Substitutions in a nanobody against demethylrebeccamycin-D-glucose O-methyltransferase

The target is demethylrebeccamycin-D-glucose O-methyltransferase: MSEGPYVHGYSPRESERLHDQADTLAELLHCDTRYDPGERVLEAGCGVGAQTIHLAANSPTARFTCIDINPLSLEQARRLAESRQLTNVQFRQASLFELPFDDASFDHVFVCFVLEHLADPLGALAELRRVLKPGGTLTVIEGDHGSAYFHPDSPHARAAIQTLIDLQATAGGDSLIGRRLYPLLRAAGFEQVHVRPREVYADASRPAWVEGFTRNTFTAMVAGVREAAIDAALLPAERFDQGLADLERTAGNNGTFCYTFFKAVAVR

The starting binder is a 116-residue nanobody: QLQLVESGGGLVQAGGSLRLSCTASGGARNMGWFRQGPGKEREFVAAIDVSEGGTYYADSVKGRFTISRDNAKNTLYLQMNSLKSEDTAVYYCAATSELRILESVWGKGTRVTVSS

Folding the sequences together gives this model.
Amino acid sequence: MSEGPYVHGYSPRESERLHDQADTLAELLHCDTRYDPGERVLEAGCGVGAQTIHLAANSPTARFTCIDINPLSLEQARRLAESRQLTNVQFRQASLFELPFDDASFDHVFVCFVLEHLADPLGALAELRRVLKPGGTLTVIEGDHGSAYFHPDSPHARAAIQTLIDLQATAGGDSLIGRRLYPLLRAAGFEQVHVRPREVYADASRPAWVEGFTRNTFTAMVAGVREAAIDAALLPAERFDQGLADLERTAGNNGTFCYTFFKAVAVR
Amino acid sequence: QLQLVESGGGLVQAGGSLRLSCTASGGARNMGWFRQGPGKEREFVAAIDVSEGGTYYADSVKGRFTISRDNAKNTLYLQMNSLKSEDTAVYYCAATSELRILESVWGKGTRVTVSS
Repeated sequence: MSEGPYVHGYSPRESERLHDQADTLAELLHCDTRYDPGERVLEAGCGVGAQTIHLAANSPTARFTCIDINPLSLEQARRLAESRQLTNVQFRQASLFELPFDDASFDHVFVCFVLEHLADPLGALAELRRVLKPGGTLTVIEGDHGSAYFHPDSPHARAAIQTLIDLQATAGGDSLIGRRLYPLLRAAGFEQVHVRPREVYADASRPAWVEGFTRNTFTAMVAGVREAAIDAALLPAERFDQGLADLERTAGNNGTFCYTFFKAVAVR
Repeated sequence: QLQLVESGGGLVQAGGSLRLSCTASGGARNMGWFRQGPGKEREFVAAIDVSEGGTYYADSVKGRFTISRDNAKNTLYLQMNSLKSEDTAVYYCAATSELRILESVWGKGTRVTVSS
């Protein structure tokens, strides 16, 4: 009897290597996000705490309230924060659409990789604006899966990426939402909206980016929707698998990979 | 819609072992186990993070329980060794959907009773 493939937690040595790779993306996205001593910051949609640990370490005298609706994710976030000895974070289960906080409770709000999953991002932004003090800031970071370009180019890789985009759209989200942050935040009533692209570029001279982003973030994300894409008849299995193989070639010695995140800062 | 089905619970004597299984009907990003003992709130037991590759355990089960996943079968396992009466609980499988990551999905639970 053959054993099926399985995903384990990484070995301790591999876990250390992947944390080093994740620090590169965190620097790209979070190096310029800092809060003043004593300020209250809401992190909305903290997930497993992947961004939380960087925010809290960068602003050790600010106080973070981190929310998510998923209790499995929150427990992982608590464990991660404890392992990093962070004392300025608190975790709470809550919905973005009915925040359990008074008006104008927070000096700042931070949202990363959340709006792309919402059918009603304006509704969530209305609640976030409500709990943010007048003059307080909102920071939003989102990707754009349509911004991926790479060498070698491949129609199969592009088709596989398109299935991810289409499936997220069918689920009510928008994996292209980063390109819309400016008009979206203005429609939600925020002022002084400033958006900057944050570009990922990876080739073999930057192995942390190749391994941490091209392979373990982007290609892994596309691979994660394989069964859904096949079940929805978006691509035959063979075509999808060729797309994944072609993405792996972009991580090779002669491959290159580009992707754009958008970071917005706005004022209530 | 993602569904989770647990199995493997039962009656076992203290010091014994059980293996729980949880089969998912679709893609899940993170999976884990929670439990709720008599008169207690639901508490975390163990989790496995597919994207980061880590495993996490509550202090009360560390060293006795092992979580693992078989991606080909889309099945999560919890091997429970050296069971204690305090481990008596309904064990729930939980997961985060691949496409709706803001939603948590729960199984119906499987009962584990550890007799002294």

The site spans several helices and loops. The binder's framework aromatics F34, F44 and W106 rest against a target helix carrying P71, L72 and E75. In CDR3, the third binding loop, T96 hydrogen-bonds to target N70, L99 and R100 meet target L167 and A171, and I101 and L102 cover target H117 and L118.

Numbering is sequential along each chain, without an antibody scheme. All structures and changes in binding here are computed, not measured. Each trial is compared with the template, the best design so far.

Trial 1. Binder I48, at the start of CDR2, grazes target V7 and H8. What does I48V do?

Result: Predicted binding is about the same, and the template stays. The pose shifts, V48 makes a backbone hydrogen bond to target Q76, and binder N30 meets target L72, without net benefit.

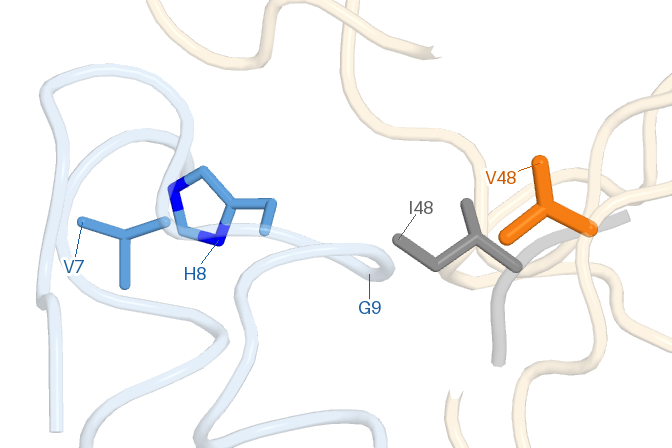
I48V near target V7, H8 and G9, with the old side chain gray, the new one orange and target residues blue. These views use one predicted model apiece and draw its polar contacts as dashes; the text goes by what most predictions agree on, which may be fewer bonds.

Trial 2. In CDR3, E98 brushes target G224. How does E98L fare?

Result: The modelled interaction holds level, so E98 remains. Leucine lies against target G224 in a shifted pose, but that closer contact appears insufficient to matter.

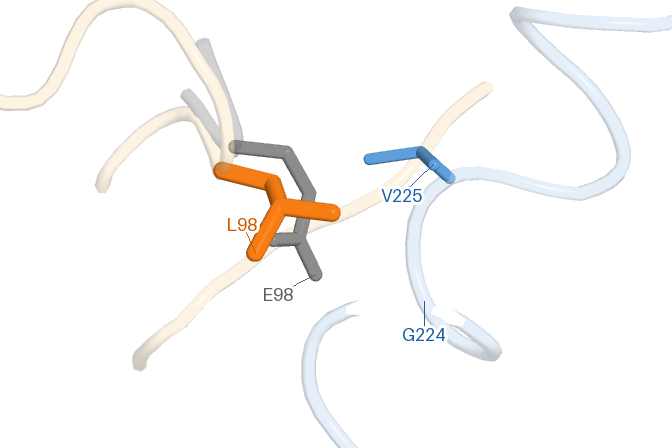
E98L beside target G224 and V225.

Trial 3. Binder G53 lightly touches target Y10, while binder L99 rests on target L167. What follows from G53N/L99T?

Result: The pair is predicted to weaken binding greatly and is dropped. No reliable pose emerges. Threonine may cover the hydrophobic helix poorly, or asparagine may strain the CDR2 turn; the effects cannot be separated.

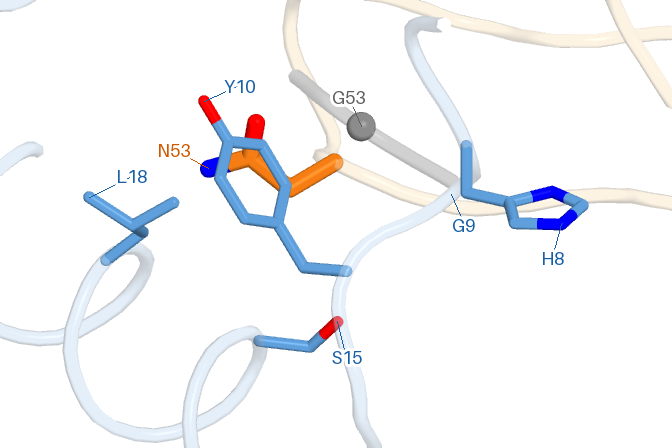
G53N laid onto the template's pose, near target H8, G9, Y10, S15 and L18.

Trial 4. The neighbouring binder glycine also skims target Y10. Does G54S matter?

Result: Predicted binding hardly moves, and the template stands. Serine finds no lasting contact, although the pose shifts and binder F34 reaches target E75.

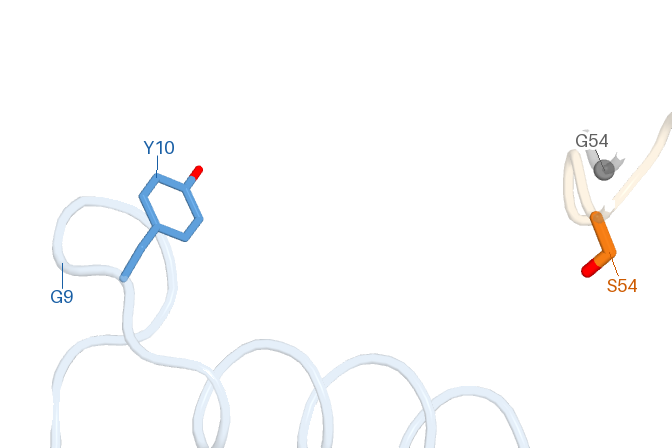
G54S near target G9 and Y10.

Trial 5. At the base of CDR3, A94 grazes target L72; further along, L102 sits against target H117 and L118. What about A94G/L102V?

Result: This is expected to be a far weaker binder and is set aside. It cannot be placed confidently. Valine may fall short of the patch leucine covers, glycine may loosen the loop's base, or both.

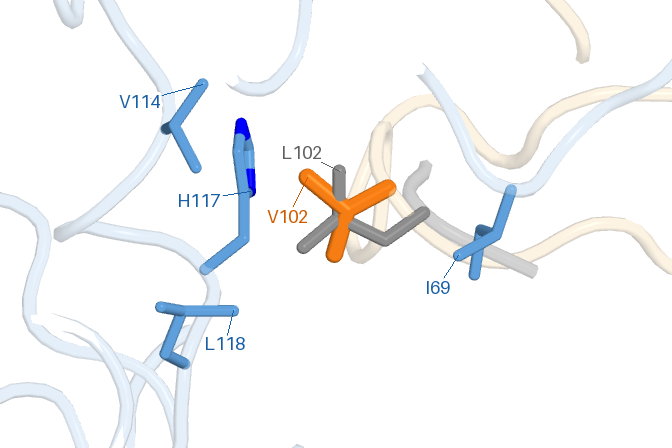
L102V among target I69, V114, H117 and L118.

Trial 6. Binder I101 leans on target H117. What happens with I101P?

Result: The modelled interaction gets stronger, and I101P enters the template. Proline keeps the contact with target H117, while the pose shifts and binder N30 meets target Q76. Its ring restricts the backbone, which may hold CDR3 in a suitable shape.

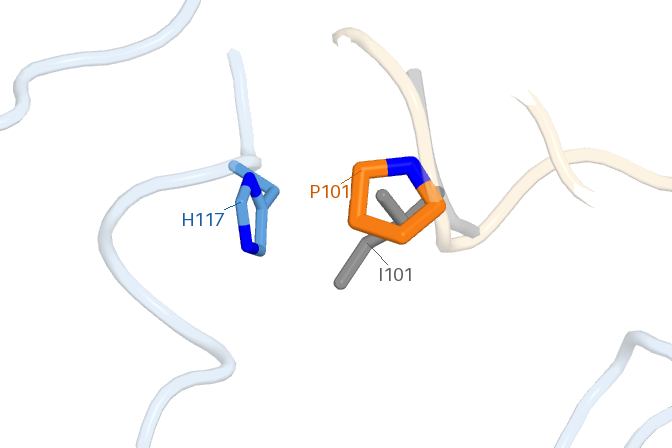
I101P beside target H117.

Trial 7. Binder R100 lies against target A171 and hydrogen-bonds to its backbone. How does R100V compare?

Result: It is predicted to weaken binding, so arginine stays. Valine only brushes target A171, probably lacking both the reach and the hydrogen-bond donors that suit this spot.

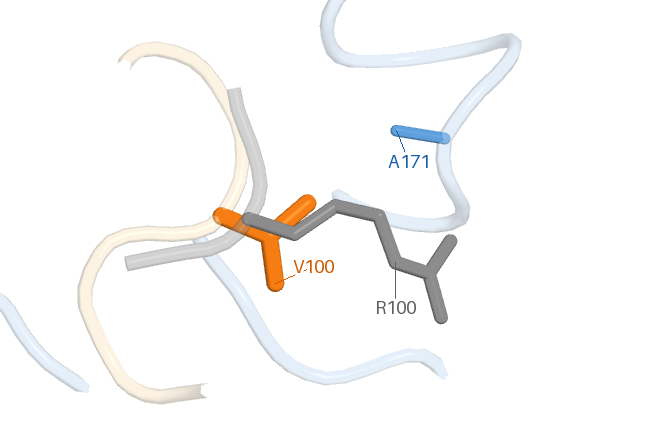
R100V beside target A171.

Trial 8. Binder E98 still just reaches target G224. What does E98I bring?

Result: Predicted binding is essentially unchanged, as is the template. Isoleucine makes only glancing contact with target G224 and V225, perhaps burying too little surface to count.

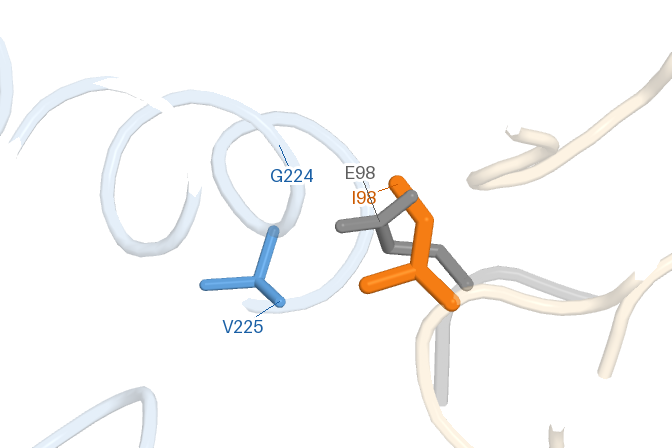
E98I near target G224 and V225.

Trial 9. In CDR1, A28 has no lasting target contact, while binder E98 skims target G224. What does A28T/E98I do?

Result: The pair is predicted to strengthen binding, and both substitutions are kept. I98 now settles against target G224, where the absent side chain leaves helix surface exposed. T28 has no stable partner. Since E98I alone was neutral, threonine seems to contribute indirectly, by itself or together with isoleucine.

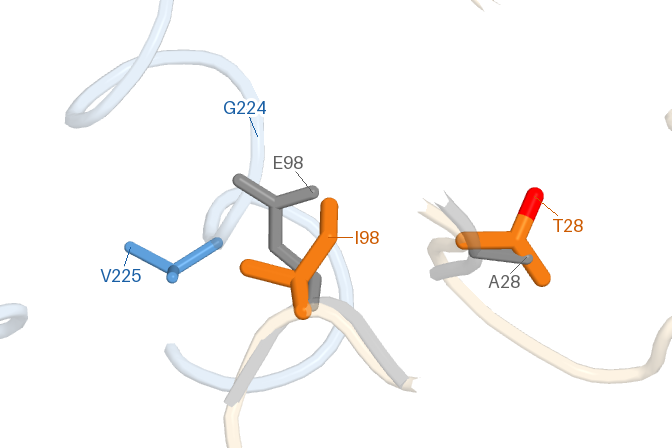
A28T and E98I, with target G224 and V225.

Trial 10. Binder S97, in CDR3, makes no persistent contact with the target. Does S97G change anything?

Result: The modelled interaction gets stronger, making this the template. Glycine has no steady contact either, but binder N30 trades packing against target Q76 for a hydrogen bond to target S73. Binder D49 hydrogen-bonds to target Q76, and binder Y56 reaches target L80. Glycine's backbone freedom may let the nanobody seat better along the helix.

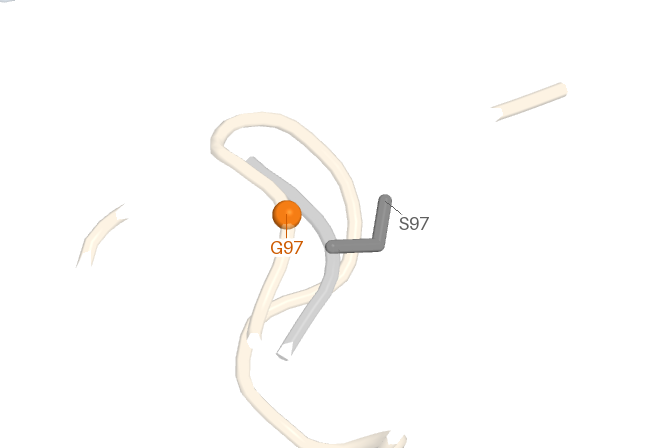
S97G, with no target residue close enough to draw.

Trial 11. In CDR2, S51 lacks a regular target partner. How does S51G fare?

Result: Binding is expected to be similar, and serine is retained. Glycine grazes target Y10. Target Q76 regains packing from binder N30 but loses its hydrogen bond with binder D49, changes that may cancel.

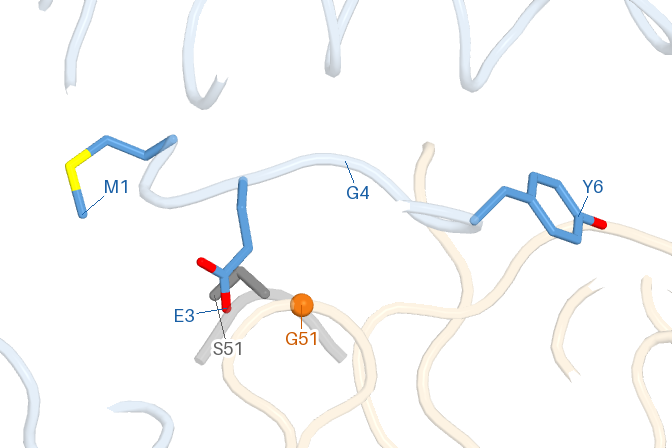
S51G near target M1, E3, G4 and Y6.

Trial 12. Binder G26 has no stable contact, whereas binder N30 rests on target L72 and hydrogen-bonds to target S73 and Q76. What comes of G26S/N30K?

Result: Predicted binding weakens sharply, and the pair is discarded. There is no dependable pose. Long, charged lysine plausibly cannot reproduce asparagine's close hydrogen bonds, though losing glycine could also distort CDR1.

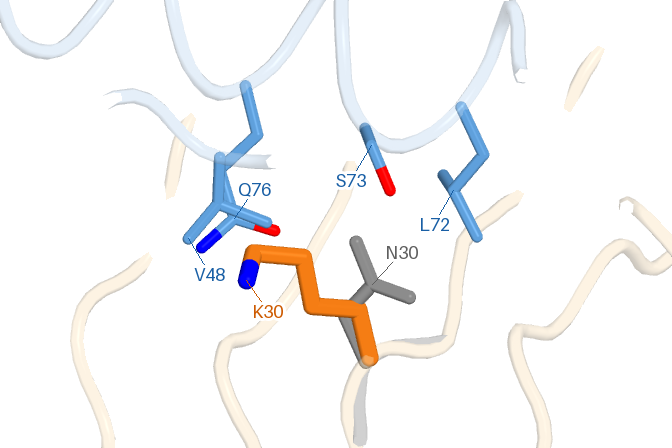
N30K laid onto the template's pose, near target V48, L72, S73 and Q76.

Trial 13. Binder Y56, at the end of CDR2, spans target Q76, R79 and L80. What is the effect of Y56M?

Result: The modelled interaction gets weaker, so tyrosine stays. Methionine contacts target Q76 and R79 but misses L80. In the shifted pose, binder N30 packs against target Q76 but loses its hydrogen bond to target S73, and binder D49 loses its bond to target Q76. A broad, rigid ring probably braces this region better than a flexible chain.

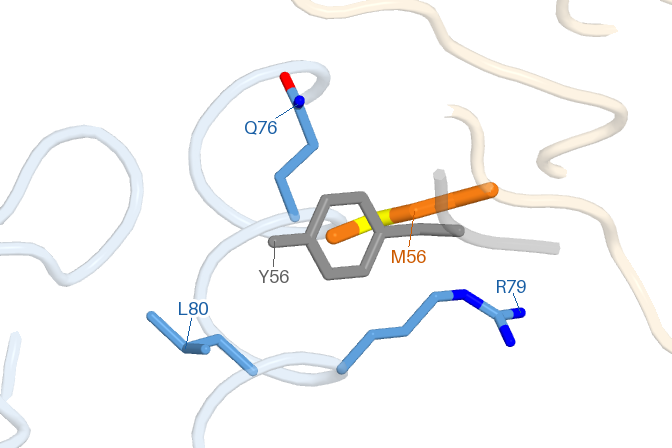
Y56M beside target Q76, R79 and L80.

Trial 14. In CDR1, R29 brushes target H117. What happens with R29I?

Result: This is expected to be a stronger binder and becomes the template. Isoleucine lightly touches target V48, and binder Y57 gains a backbone hydrogen bond to target R79. A compact nonpolar residue may suit the valine's surroundings, though so faint a contact explains little.

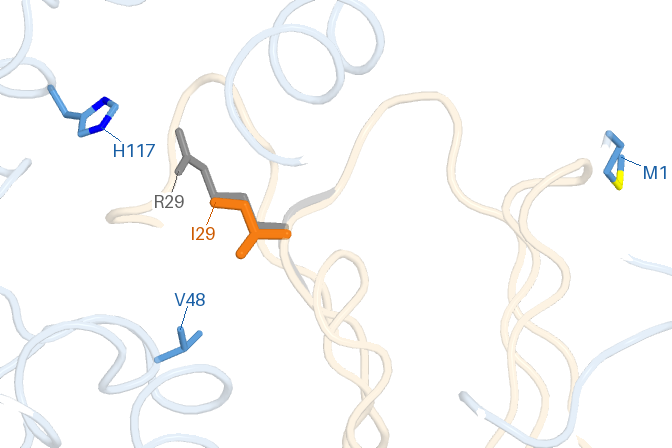
R29I near target M1, V48 and H117.

Trial 15. Binder M31 makes marginal contact with target L72. How does M31I compare?

Result: The modelled interaction gets much weaker, and methionine is kept. Isoleucine still grazes target L72, but the pose moves. Binder D49 gains packing against target Q76, while binder G27, F34 and Y56 lose their respective contacts with target G224, E75 and L80. Branching near the backbone may disturb the packing that supports CDR1.

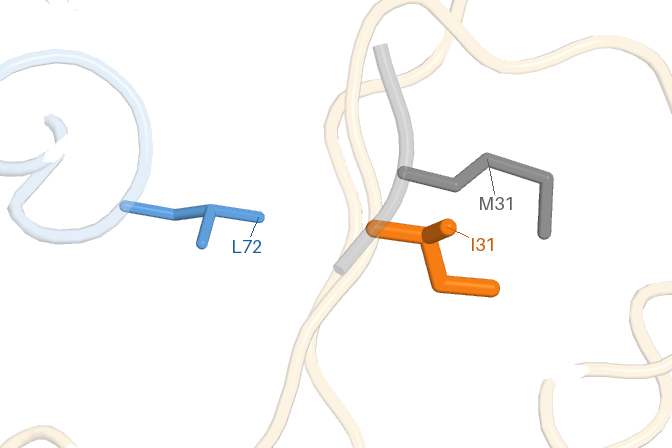
M31I beside target L72.

Trial 16. Binder G27 and target G224 share a hydrogen bond between their backbones. What does G27S do?

Result: Predicted binding stays level, and the template keeps glycine. Serine hydrogen-bonds to the backbone of target G224 and rests against that residue, while binder A94 meets target L72. One bond seems simply to replace another.

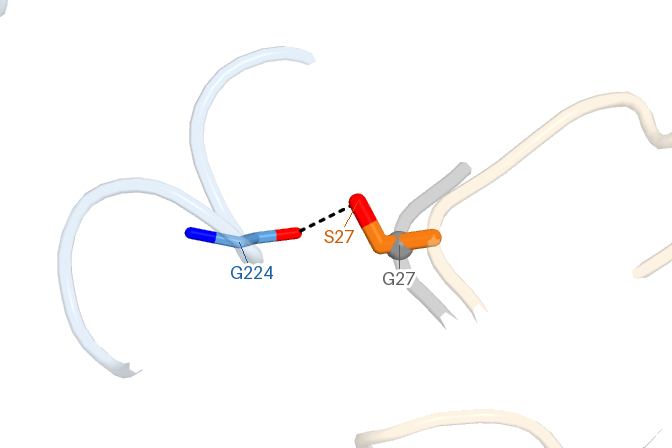
G27S beside target G224.

Trial 17. Binder N30 contacts target L72 and hydrogen-bonds to target S73 and Q76; binder A47, just before CDR2, skims target L72. What about N30L/A47Y?

Result: The pair is predicted to weaken binding greatly and is not kept. Leucine retains contact with target L72 but loses the hydrogen bonds, and tyrosine presses against target E75 and Q76. The pose shifts: binder E52, A94 and R100 gain contacts with target S15, L72 and A171, while binder G27, F34 and D49 lose theirs with target G224, E75 and Q76. Lost polar bonds, added bulk or both could be responsible.

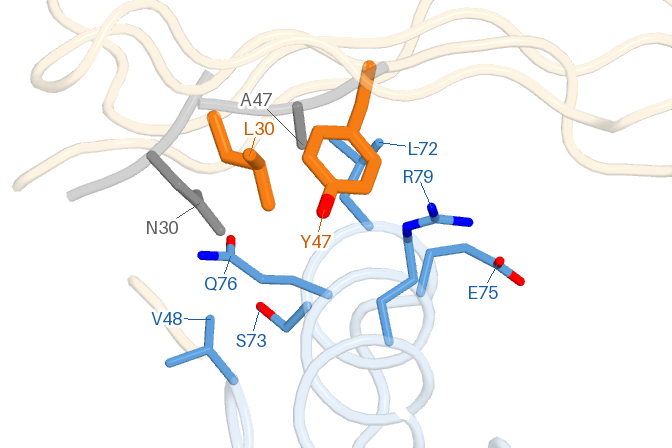
N30L and A47Y, with target V48, L72, S73, E75, Q76 and R79.

The best design overall carries A28T/R29I/S97G/E98I/I101P and is expected to be a far stronger binder than the start, with a confidently modelled interface.

Its sequence is: QLQLVESGGGLVQAGGSLRLSCTASGGTINMGWFRQGPGKEREFVAAIDVSEGGTYYADSVKGRFTISRDNAKNTLYLQMNSLKSEDTAVYYCAATGILRPLESVWGKGTRVTVSS

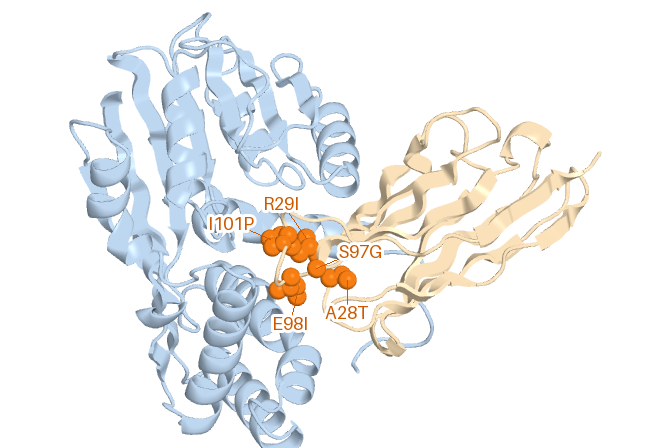
The final complex, with the target pale blue, the binder pale orange and side chains that differ from the start as orange spheres.

Along the target helix from P71 to L80, the predictions favor short polar side chains flanked by aromatics. Binder N30, D49 and T96 supply hydrogen bonds to target S73, Q76 and the adjoining N70, while binder F34, F44 and Y56 cover the helix. In CDR3 they favor nonpolar contacts: I98 on target G224, L99 on target L167, Q168 and V225, and P101 and L102 around target H117. Long, polar R100 suits target A171.

Residues with little direct contact matter too: the predictions favor glycine at binder position 97, isoleucine at 29, methionine at 31, and threonine at 28 alongside I98. They argue against M31I, Y56M and R100V and, less certainly because those substitutions came in pairs, against replacing N30 or shortening L99 or L102.